Designing a nanobody against dCTP deaminase

The target was dCTP deaminase from Burkholderia thailandensis, an enzyme of nucleotide metabolism. The site was a patch of beta strands and neighbouring loops, where charged side chains surround a few hydrophobic and aromatic ones. All structures and outcomes described here were predicted computationally, and none was verified by measurement.

Target sequence: MSIKSDKWIRRMAEEHKMIEPFVPDQVRAAEDGRRIVSYGTSSYGYDIRCADEFKIFTNINSTIVDPKNFDEGSFVDFKGDVCIIPPNSFALARTVEYFRIPRTVLTVCLGKSTYARCGIIVNVTPFEPEWEGYVTLEFSNTTPLPAKIYANEGVAQVLFFESDEVCDVSYADRGGKYQGQRGVTLPKT

Starting nanobody: QLQLVESGGGLVQAGGSMRLSCAASRNIKLDTMGWHRQAPGKQRELVAKIDDEHTTYADSVKGRFTISRDNTKNTVYLQMNSLKVEDTAVYYCAAHSWVTGDDYWGQGTQVTVSS

A model of the two together, with the target as the first chain:
Amino acid sequence: MSIKSDKWIRRMAEEHKMIEPFVPDQVRAAEDGRRIVSYGTSSYGYDIRCADEFKIFTNINSTIVDPKNFDEGSFVDFKGDVCIIPPNSFALARTVEYFRIPRTVLTVCLGKSTYARCGIIVNVTPFEPEWEGYVTLEFSNTTPLPAKIYANEGVAQVLFFESDEVCDVSYADRGGKYQGQRGVTLPKT
Amino acid sequence: QLQLVESGGGLVQAGGSMRLSCAASRNIKLDTMGWHRQAPGKQRELVAKIDDEHTTYADSVKGRFTISRDNTKNTVYLQMNSLKVEDTAVYYCAAHSWVTGDDYWGQGTQVTVSS
């Protein structure tokens, strides 16, 4: 099992559309020169971006958060360049990038330190082998202050590891196993 | 929270065409939408899915079926051309919520292809 470099990442994106849209180098500034949280290809990973549509958690319609009975009504929609997360709250967003993960590849995703050292935790839904789709991002504001999330800028880094063996079961294989819910299932059981 | 209602199924001769529709009870722009089918005695299988403008098809239907969606009507379509007897199944509309991670299913619509 080996970590894949920028050379491999560029090849997989260009030849197999592993990442779409793809940015082959690091981008550290906007076209107008404004400093941004960097995104694109790095030496041993890829910095992914956050899209500009958010769901901000509120307590208006719920008295308790239950992961087994999660209420979509607990969110307020926001679209814009900067999302403000209330103190001790969270927001959801989607990646800018659409992914097509090879069957032999494990991904690991880590929030960028720019956010982490501000008390903002960035989680990324796991990328299973043969995953095809956008990915949900979760931003937790652990501080007693409102927190900014910048759309269309880097939020997390994806690392790619190639397995020595092909897995027996991948995301694509489980699509046919879901009975009652049998069909395309993103990696949720 | 999300209700899906399929329509457009029925009987069709082999070589014919049919269009299925799936009406969603809310905005589905950012959700993954798809069509699955289940023939008698077989497991339910993916037919097609759509994420924004990205589409994926089962090998058995590539070139014959087209998935599309109209986000202003919260509706997903499956255009089925050059139908074969093997396409006979109950067709289900499915959604995967990007917010909750939950899957939602319609009740299904029967498609029968006669030779």
């Amino acid at each position: 099992m080996s970590i894949k470099s920028d050379k491999w990442i560029r090849r997989m994106a260009e030849e197999h559309k592993m990442i779409e849209p793809f940015v082959p180098d690091q981008v550290r500034a906007a076209e107008d020169g404004r400093r941004i949280v960097s995104y694109g290809t790095s030496s041993y990973g890829y910095d992914i971006r956050c899209a500009d549509e958010f769901k901000i958690f509120t307590n208006i319609n719920s008295t308790i958060v239950d992961p087994k009975n999660f209420d979509e009504g607990s969110f307020v929609d926001f679209k814009g360049d900067v999302c403000i997360i209330p103190p001790n709250s969270f927001a959801l967003a989607r990646t800018v990038e659409y992914f097509r993960i090879p069957r032999t590849v494990l991904t690991v995703c880590l929030g960028k330190s720019t956010y982490a050292r501000c008390g903002i935790i960035v989680n990324v839904t796991p990328f299973e082998p043969e995953w095809e789709g956008y990915v949900t991002l979760e931003f937790s504001n652990t501080t007693p202050l409102p927190a900014k999330i910048y759309a269309n800028e880097g939020v997390a880094q994806v690392l790619f590891f190639e397995s020595d063996e092909v897995c027996d079961v991948s995301y694509a294989d489980r699509g046919g196993k879901y009975q009652g819910q049998r069909g395309v299932t993103l990696p949720k059981t | 929270q999300l209700q899906l209602v399929e329509s457009g199924g029925g009987l069709v001769q082999a070589g014919g065409s049919m269009r299925l529709s799936c009406a969603a009870s809310r905005n589905i722009k950012l959700d993954t939408m798809g069509w699955h089918r289940q023939a008698p005695g077989k497991q339910r299988e993916l037919v097609a899915k759509i994420d924004d403008e990205h589409t994926t098809y089962a090998d058995s239907v590539k070139g014959r079926f087209t998935i599309s969606r109209d986000n202003t009507k919260n509706t997903v379509y499956l255009q089925m051309n050059s139908l074969k007897v093997e396409d006979t199944a109950v067709y289900y509309c499915a959604a995967h919520s990007w917010v909750t991670g939950d899957d939602y299913w319609g009740q299904g619509t029967q498609v029968t292809v006669s030779s």

Numbering runs sequentially along each chain, rather than by an antibody scheme. Of the nanobody's three binding loops, CDR1 began with salt bridges to target Glu53 and Glu72, CDR2 lay against target Tyr98 and Tyr134, and CDR3 covered the area around target Lys55 and Leu92. Each candidate was made from the best design up to that point, called the parent sequence.

The first candidate changed histidine 54 to tyrosine in CDR2 and aspartate 102 to lysine in CDR3, and was predicted to be neutral. Tyrosine lay against target Glu20, Tyr98 and Tyr134, exchanging histidine's hydrogen bonds for one to the Glu20 backbone. The charge reversal removed a salt bridge to target Lys188, so either that bridge mattered little or its loss was offset. Neither mutation was kept.

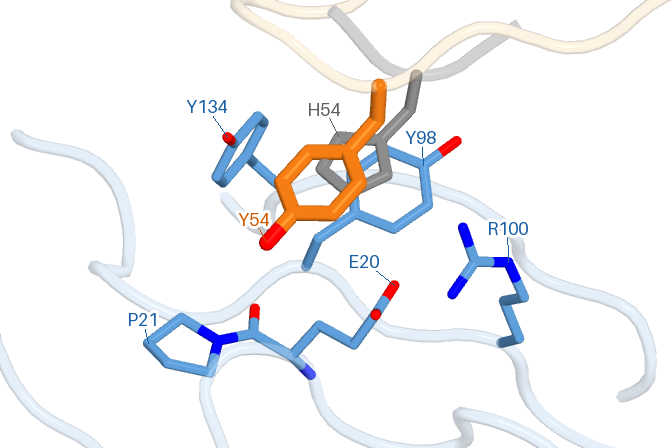
Histidine 54 to tyrosine, with the old side chain in gray, the new one in orange, and target residues including Glu20, Tyr98 and Tyr134 in blue. Here and below, any dashes link polar atoms that lie close in one sampled model; only those that persist from model to model count as bonds in the text.

Pairing histidine 54 to tyrosine with histidine 96 to asparagine, in CDR3, left predicted affinity about the same. The tyrosine sat as before, and asparagine gained a contact with target Tyr178. As the pose shifted, however, binder Val99 lost target Phe75 and Leu92, which may have cancelled any gain. The parent sequence stayed.

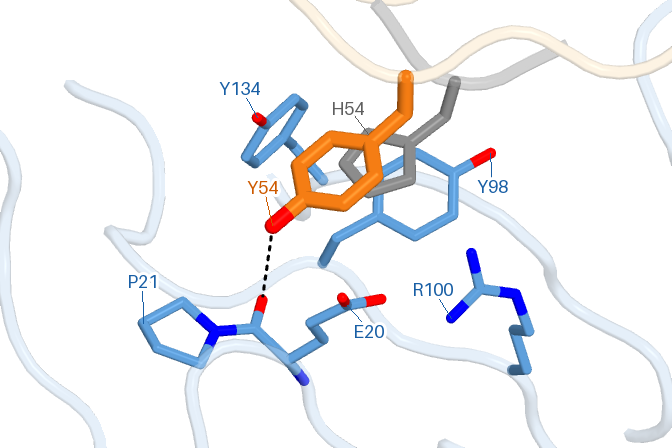
Histidine 54 to tyrosine beside target Glu20, Tyr98 and Tyr134.

Next came lysine 29 to arginine in CDR1 and threonine 100 to serine in CDR3, with a neutral predicted effect. Arginine preserved the salt bridge to target Glu53, while serine touched target Phe70 and hydrogen-bonded to Glu72. Both swaps conserved the original chemistry, a positive charge and a small hydroxyl side chain, and neither was adopted.

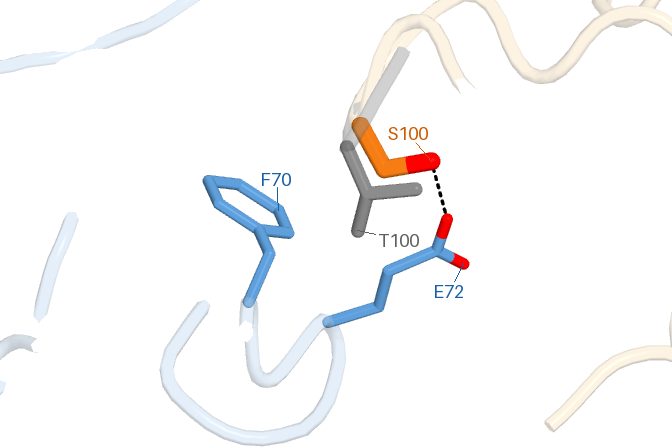
Threonine 100 to serine beside target Phe70 and Glu72.

A candidate with three CDR3 mutations, histidine 96 to glutamate, serine 97 to glycine and aspartate 103 to glutamate, was predicted to impair binding. In the parent sequence, Ser97 had hydrogen-bonded to target Glu72 and Asp103 had rested on target Tyr178. The mutant could not be placed reliably and was discarded. Glycine removes the hydroxyl and can loosen a loop, but either glutamate might also have been responsible.

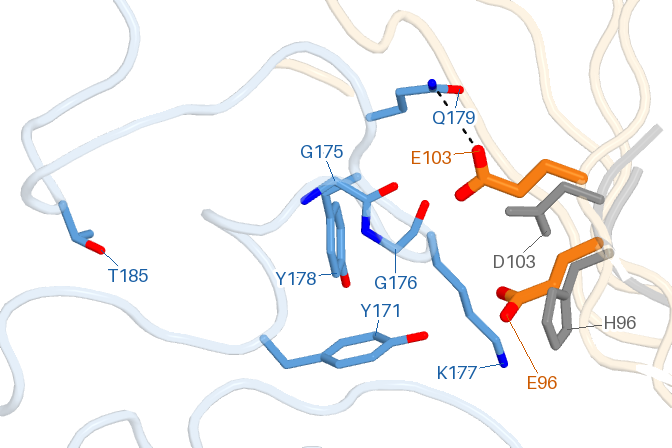
Aspartate 103 to glutamate and histidine 96 to glutamate, with target residues including Lys177, Tyr178 and Gln179.

Changing lysine 29 to tyrosine and, in CDR3, valine 99 to tryptophan was predicted to be strongly deleterious. Tyrosine could not replace the charge that had paired with target Glu53, and tryptophan may have been too large for valine's place among target Lys55, Glu72, Phe75 and Leu92. With two mutations and no trustworthy pose, the cause remained uncertain. Both were dropped.

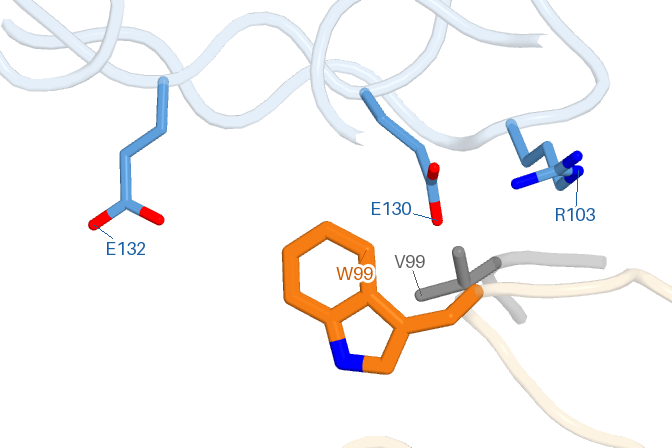
Valine 99 to tryptophan, with the old binder overlaid on the new pose near target Arg103, Glu130 and Glu132.

Tryptophan 98 to phenylalanine and aspartate 103 to leucine, both in CDR3, were together predicted to improve binding slightly. The smaller ring kept target Lys55, Leu92 and Ala93, added Arg94, and lay against Thr136 where there had been a backbone hydrogen bond. Phenylalanine plausibly suited this surface because lysine and arginine offer long hydrocarbon stems to a ring. Leucine contacted target Gln181 in place of Tyr178. Neither mutation was tested alone, and both entered the parent sequence.

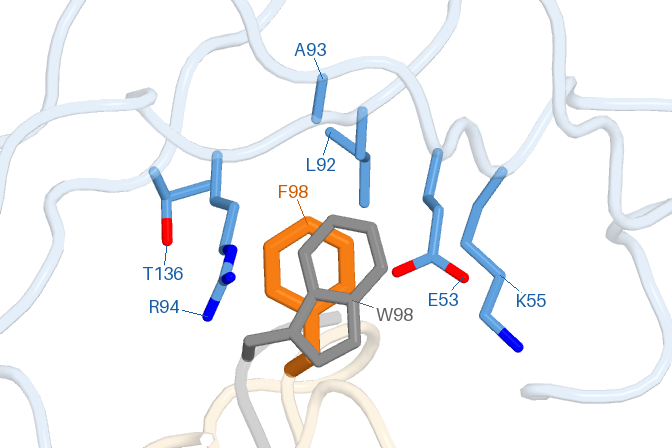
Tryptophan 98 to phenylalanine among target Lys55, Leu92, Ala93, Arg94 and Thr136.

On this background, lysine 29 to arginine and threonine 100 to serine were again predicted to be neutral. Arginine held the bridge to target Glu53 but, like lysine, sat near the positive charge of target Lys79. Serine added its hydrogen bond to target Glu72, while binder Thr56 lost one to target Glu132. The pair was set aside.

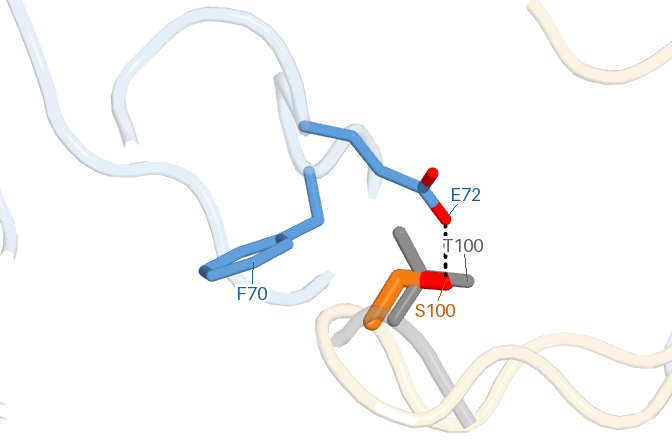
Threonine 100 to serine, shown with target Phe70 and Glu72.

Aspartate 52 to glycine, alone in CDR2, made no appreciable difference to predicted affinity and was not retained. Aspartate had formed a salt bridge with target Arg94 and leaned on Tyr134, whereas glycine hardly reached either. The bridge appeared dispensable, perhaps because the shifted pose let binder Asp51 hydrogen-bond to the backbone of target Tyr134.

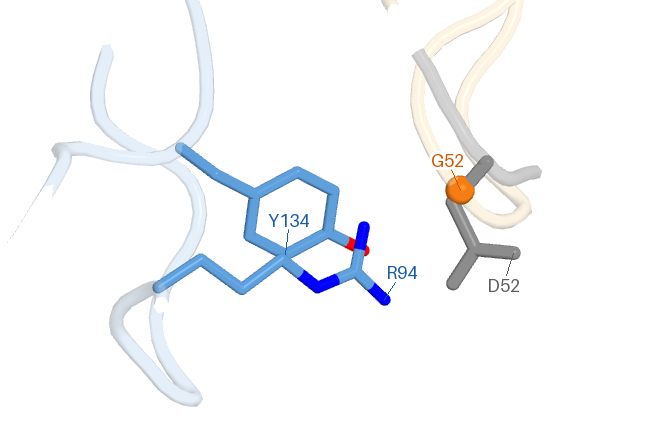
Aspartate 52 to glycine beside target Arg94 and Tyr134.

Histidine 54 to tyrosine by itself was predicted to be neutral. The larger ring spread across target Glu20, Tyr98 and Tyr134 but gave up a hydrogen bond to Tyr134, and the binder also lost its hydrogen bonds to target Glu132. Broader packing seemed to balance the polar losses, and the parent sequence stood.

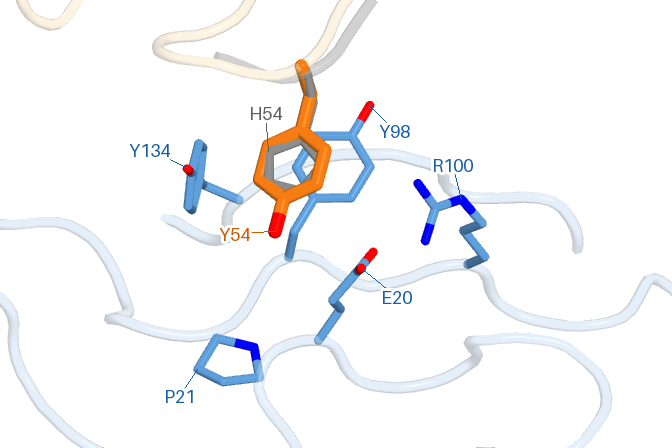
Histidine 54 to tyrosine among target Glu20, Pro21, Tyr98, Arg100 and Tyr134.

Another candidate combined aspartate 52 to methionine, histidine 54 to tyrosine and, in CDR3, tyrosine 104 to arginine. Its predicted effect was neutral, and it was not kept. Methionine stayed against target Arg94 and Tyr134 without a salt bridge, again suggesting that this charge was optional. Binder Tyr54 made its usual contacts, and Arg104 found no stable partner where tyrosine had only grazed target Glu72.

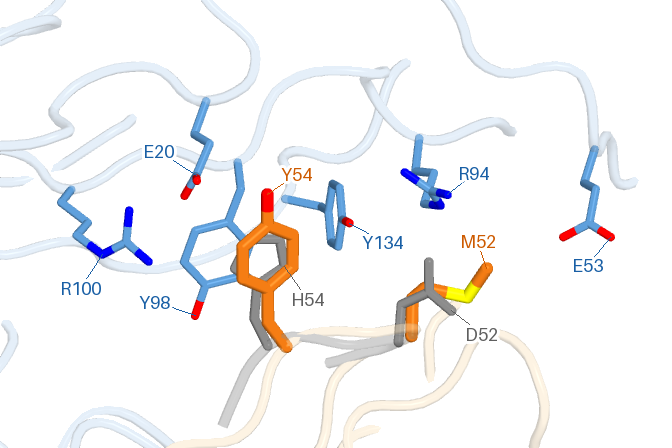
Histidine 54 to tyrosine and aspartate 52 to methionine, with target Glu20, Arg94, Tyr98 and Tyr134.

Histidine 54 to tyrosine and histidine 96 to asparagine then returned as a pair, and predicted affinity was slightly higher. Tyrosine covered target Glu20, Tyr98 and Tyr134, while asparagine settled against target Tyr178, where histidine had only brushed Arg182. Since the tyrosine alone had been neutral on this parent sequence, asparagine probably tipped the balance. The same pair had been neutral in the starting design, so the small benefit seemed to depend on context. Both were carried forward.

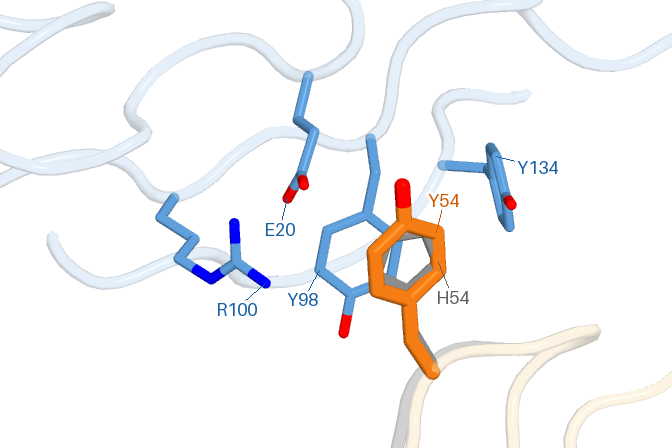
Histidine 54 to tyrosine near target Glu20, Tyr98, Arg100 and Tyr134.

Aspartate 51 to glutamate in CDR2, with leucine 103 back to aspartate, was predicted to be neutral. Glutamate kept target Tyr134 but traded Tyr98 for Gly180, and the restored aspartate swapped packing against target Tyr178 and Gln181 for a salt bridge to Lys177. Binder Asn96 and Phe98 meanwhile lost some contact, possibly offsetting the bridge. The parent sequence was unchanged.

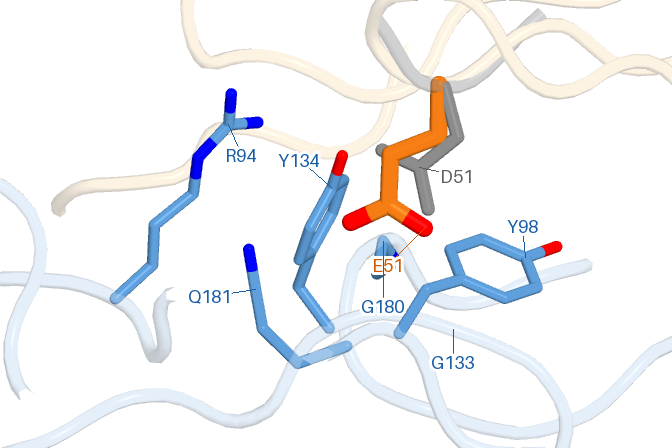
Aspartate 51 to glutamate, with target residues including Tyr98, Tyr134 and Gly180.

With aspartate 51 to tryptophan and threonine 100 to glutamine, predicted affinity stayed about level. The nanobody took a different pose, however: tryptophan lay on target Ile84, Pro86, Pro87 and Pro146, and glutamine kept none of threonine's contacts with target Phe70, Glu72 and Arg182. A similar outcome could thus conceal a different interface. This candidate was not taken further.

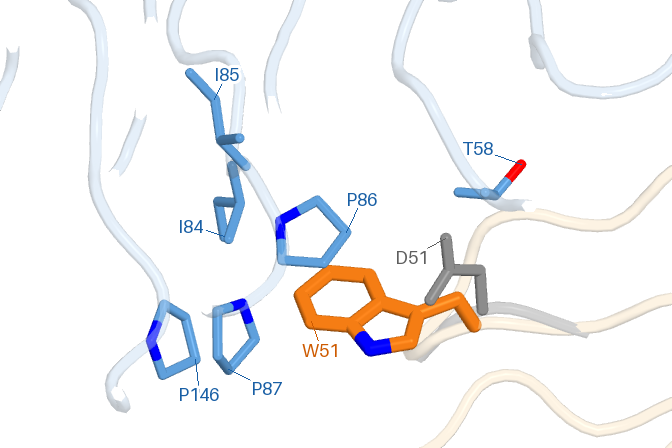
Aspartate 51 to tryptophan, with the old binder overlaid on the new pose near target Ile84, Pro86, Pro87 and Pro146.

Threonine 32 to valine, in CDR1, was predicted to be slightly beneficial and joined the parent sequence. Threonine had touched target Tyr178, whereas valine, similar in shape but lacking the hydroxyl, made no lasting contact with the target. The benefit may have been indirect, since binder Val99 regained its hydrophobic contact with target Leu92.

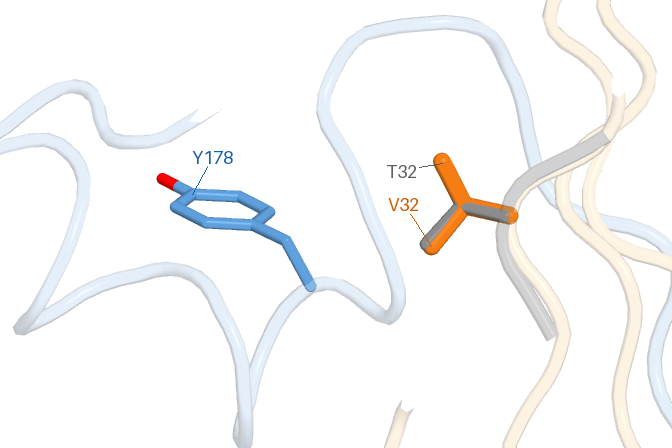
Threonine 32 to valine, shown with target Tyr178.

Lysine 29 to arginine, aspartate 52 to glycine and the binder's glutamate 53 to isoleucine, in CDR2, were together predicted to improve binding, and all were kept. Arginine maintained the bridge to target Glu53. Glycine gave up the bridge to target Arg94, against which binder Leu30 now rested, and isoleucine only skimmed target Tyr134, where glutamate had made no stable contact. The first two mutations had appeared in neutral candidates and the third was never isolated, so none could take the credit. Removing two negative charges may have helped near a site rich in acidic residues, but the contacts did not clearly explain the gain.

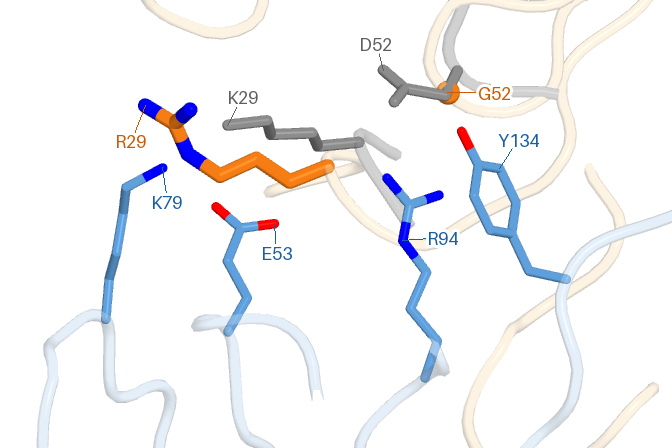
Lysine 29 to arginine and aspartate 52 to glycine, with target Glu53, Lys79, Arg94 and Tyr134.

That candidate was the best overall. It was predicted to be a large improvement on the start, although its modelled interface was only moderately certain.

Final nanobody: QLQLVESGGGLVQAGGSMRLSCAASRNIRLDVMGWHRQAPGKQRELVAKIDGIYTTYADSVKGRFTISRDNTKNTVYLQMNSLKVEDTAVYYCAANSFVTGDLYWGQGTQVTVSS

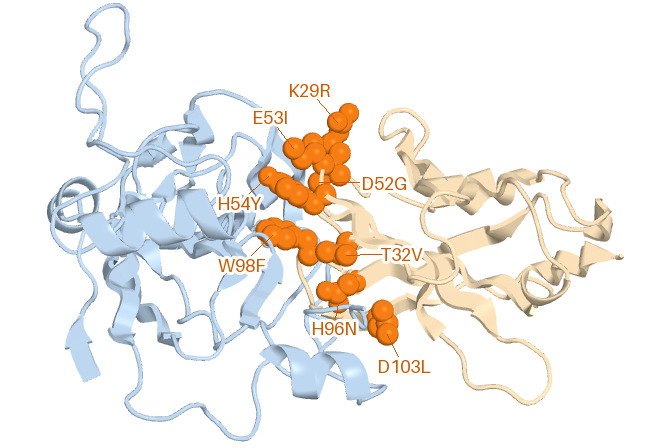
The whole final complex, with the target in pale blue, the binder in pale orange and the side chains that differ from the start as orange spheres.

For this target, the predictions favored a compact hydrophobic centre in CDR3: binder Phe98 against target Lys55, Leu92, Ala93, Arg94 and Thr136, and binder Val99 reaching target Phe70, Phe75 and Leu92, with Leu30 of CDR1 alongside. Around it, they favored partners for the target's acids: a positive side chain at binder position 29 for target Glu53, binder Asn27 for target Asp77, and binder Arg26 plus small hydroxyl side chains at 97 and 100 for target Glu72. In CDR2, either histidine or tyrosine at 54 suited target Tyr98 and Tyr134, and positions 52 and 53 needed no acid. The changes to avoid, judged only as combinations, were a bulky residue at 99 with loss of the charge at 29, and glycine at 97 with glutamates at 96 and 103.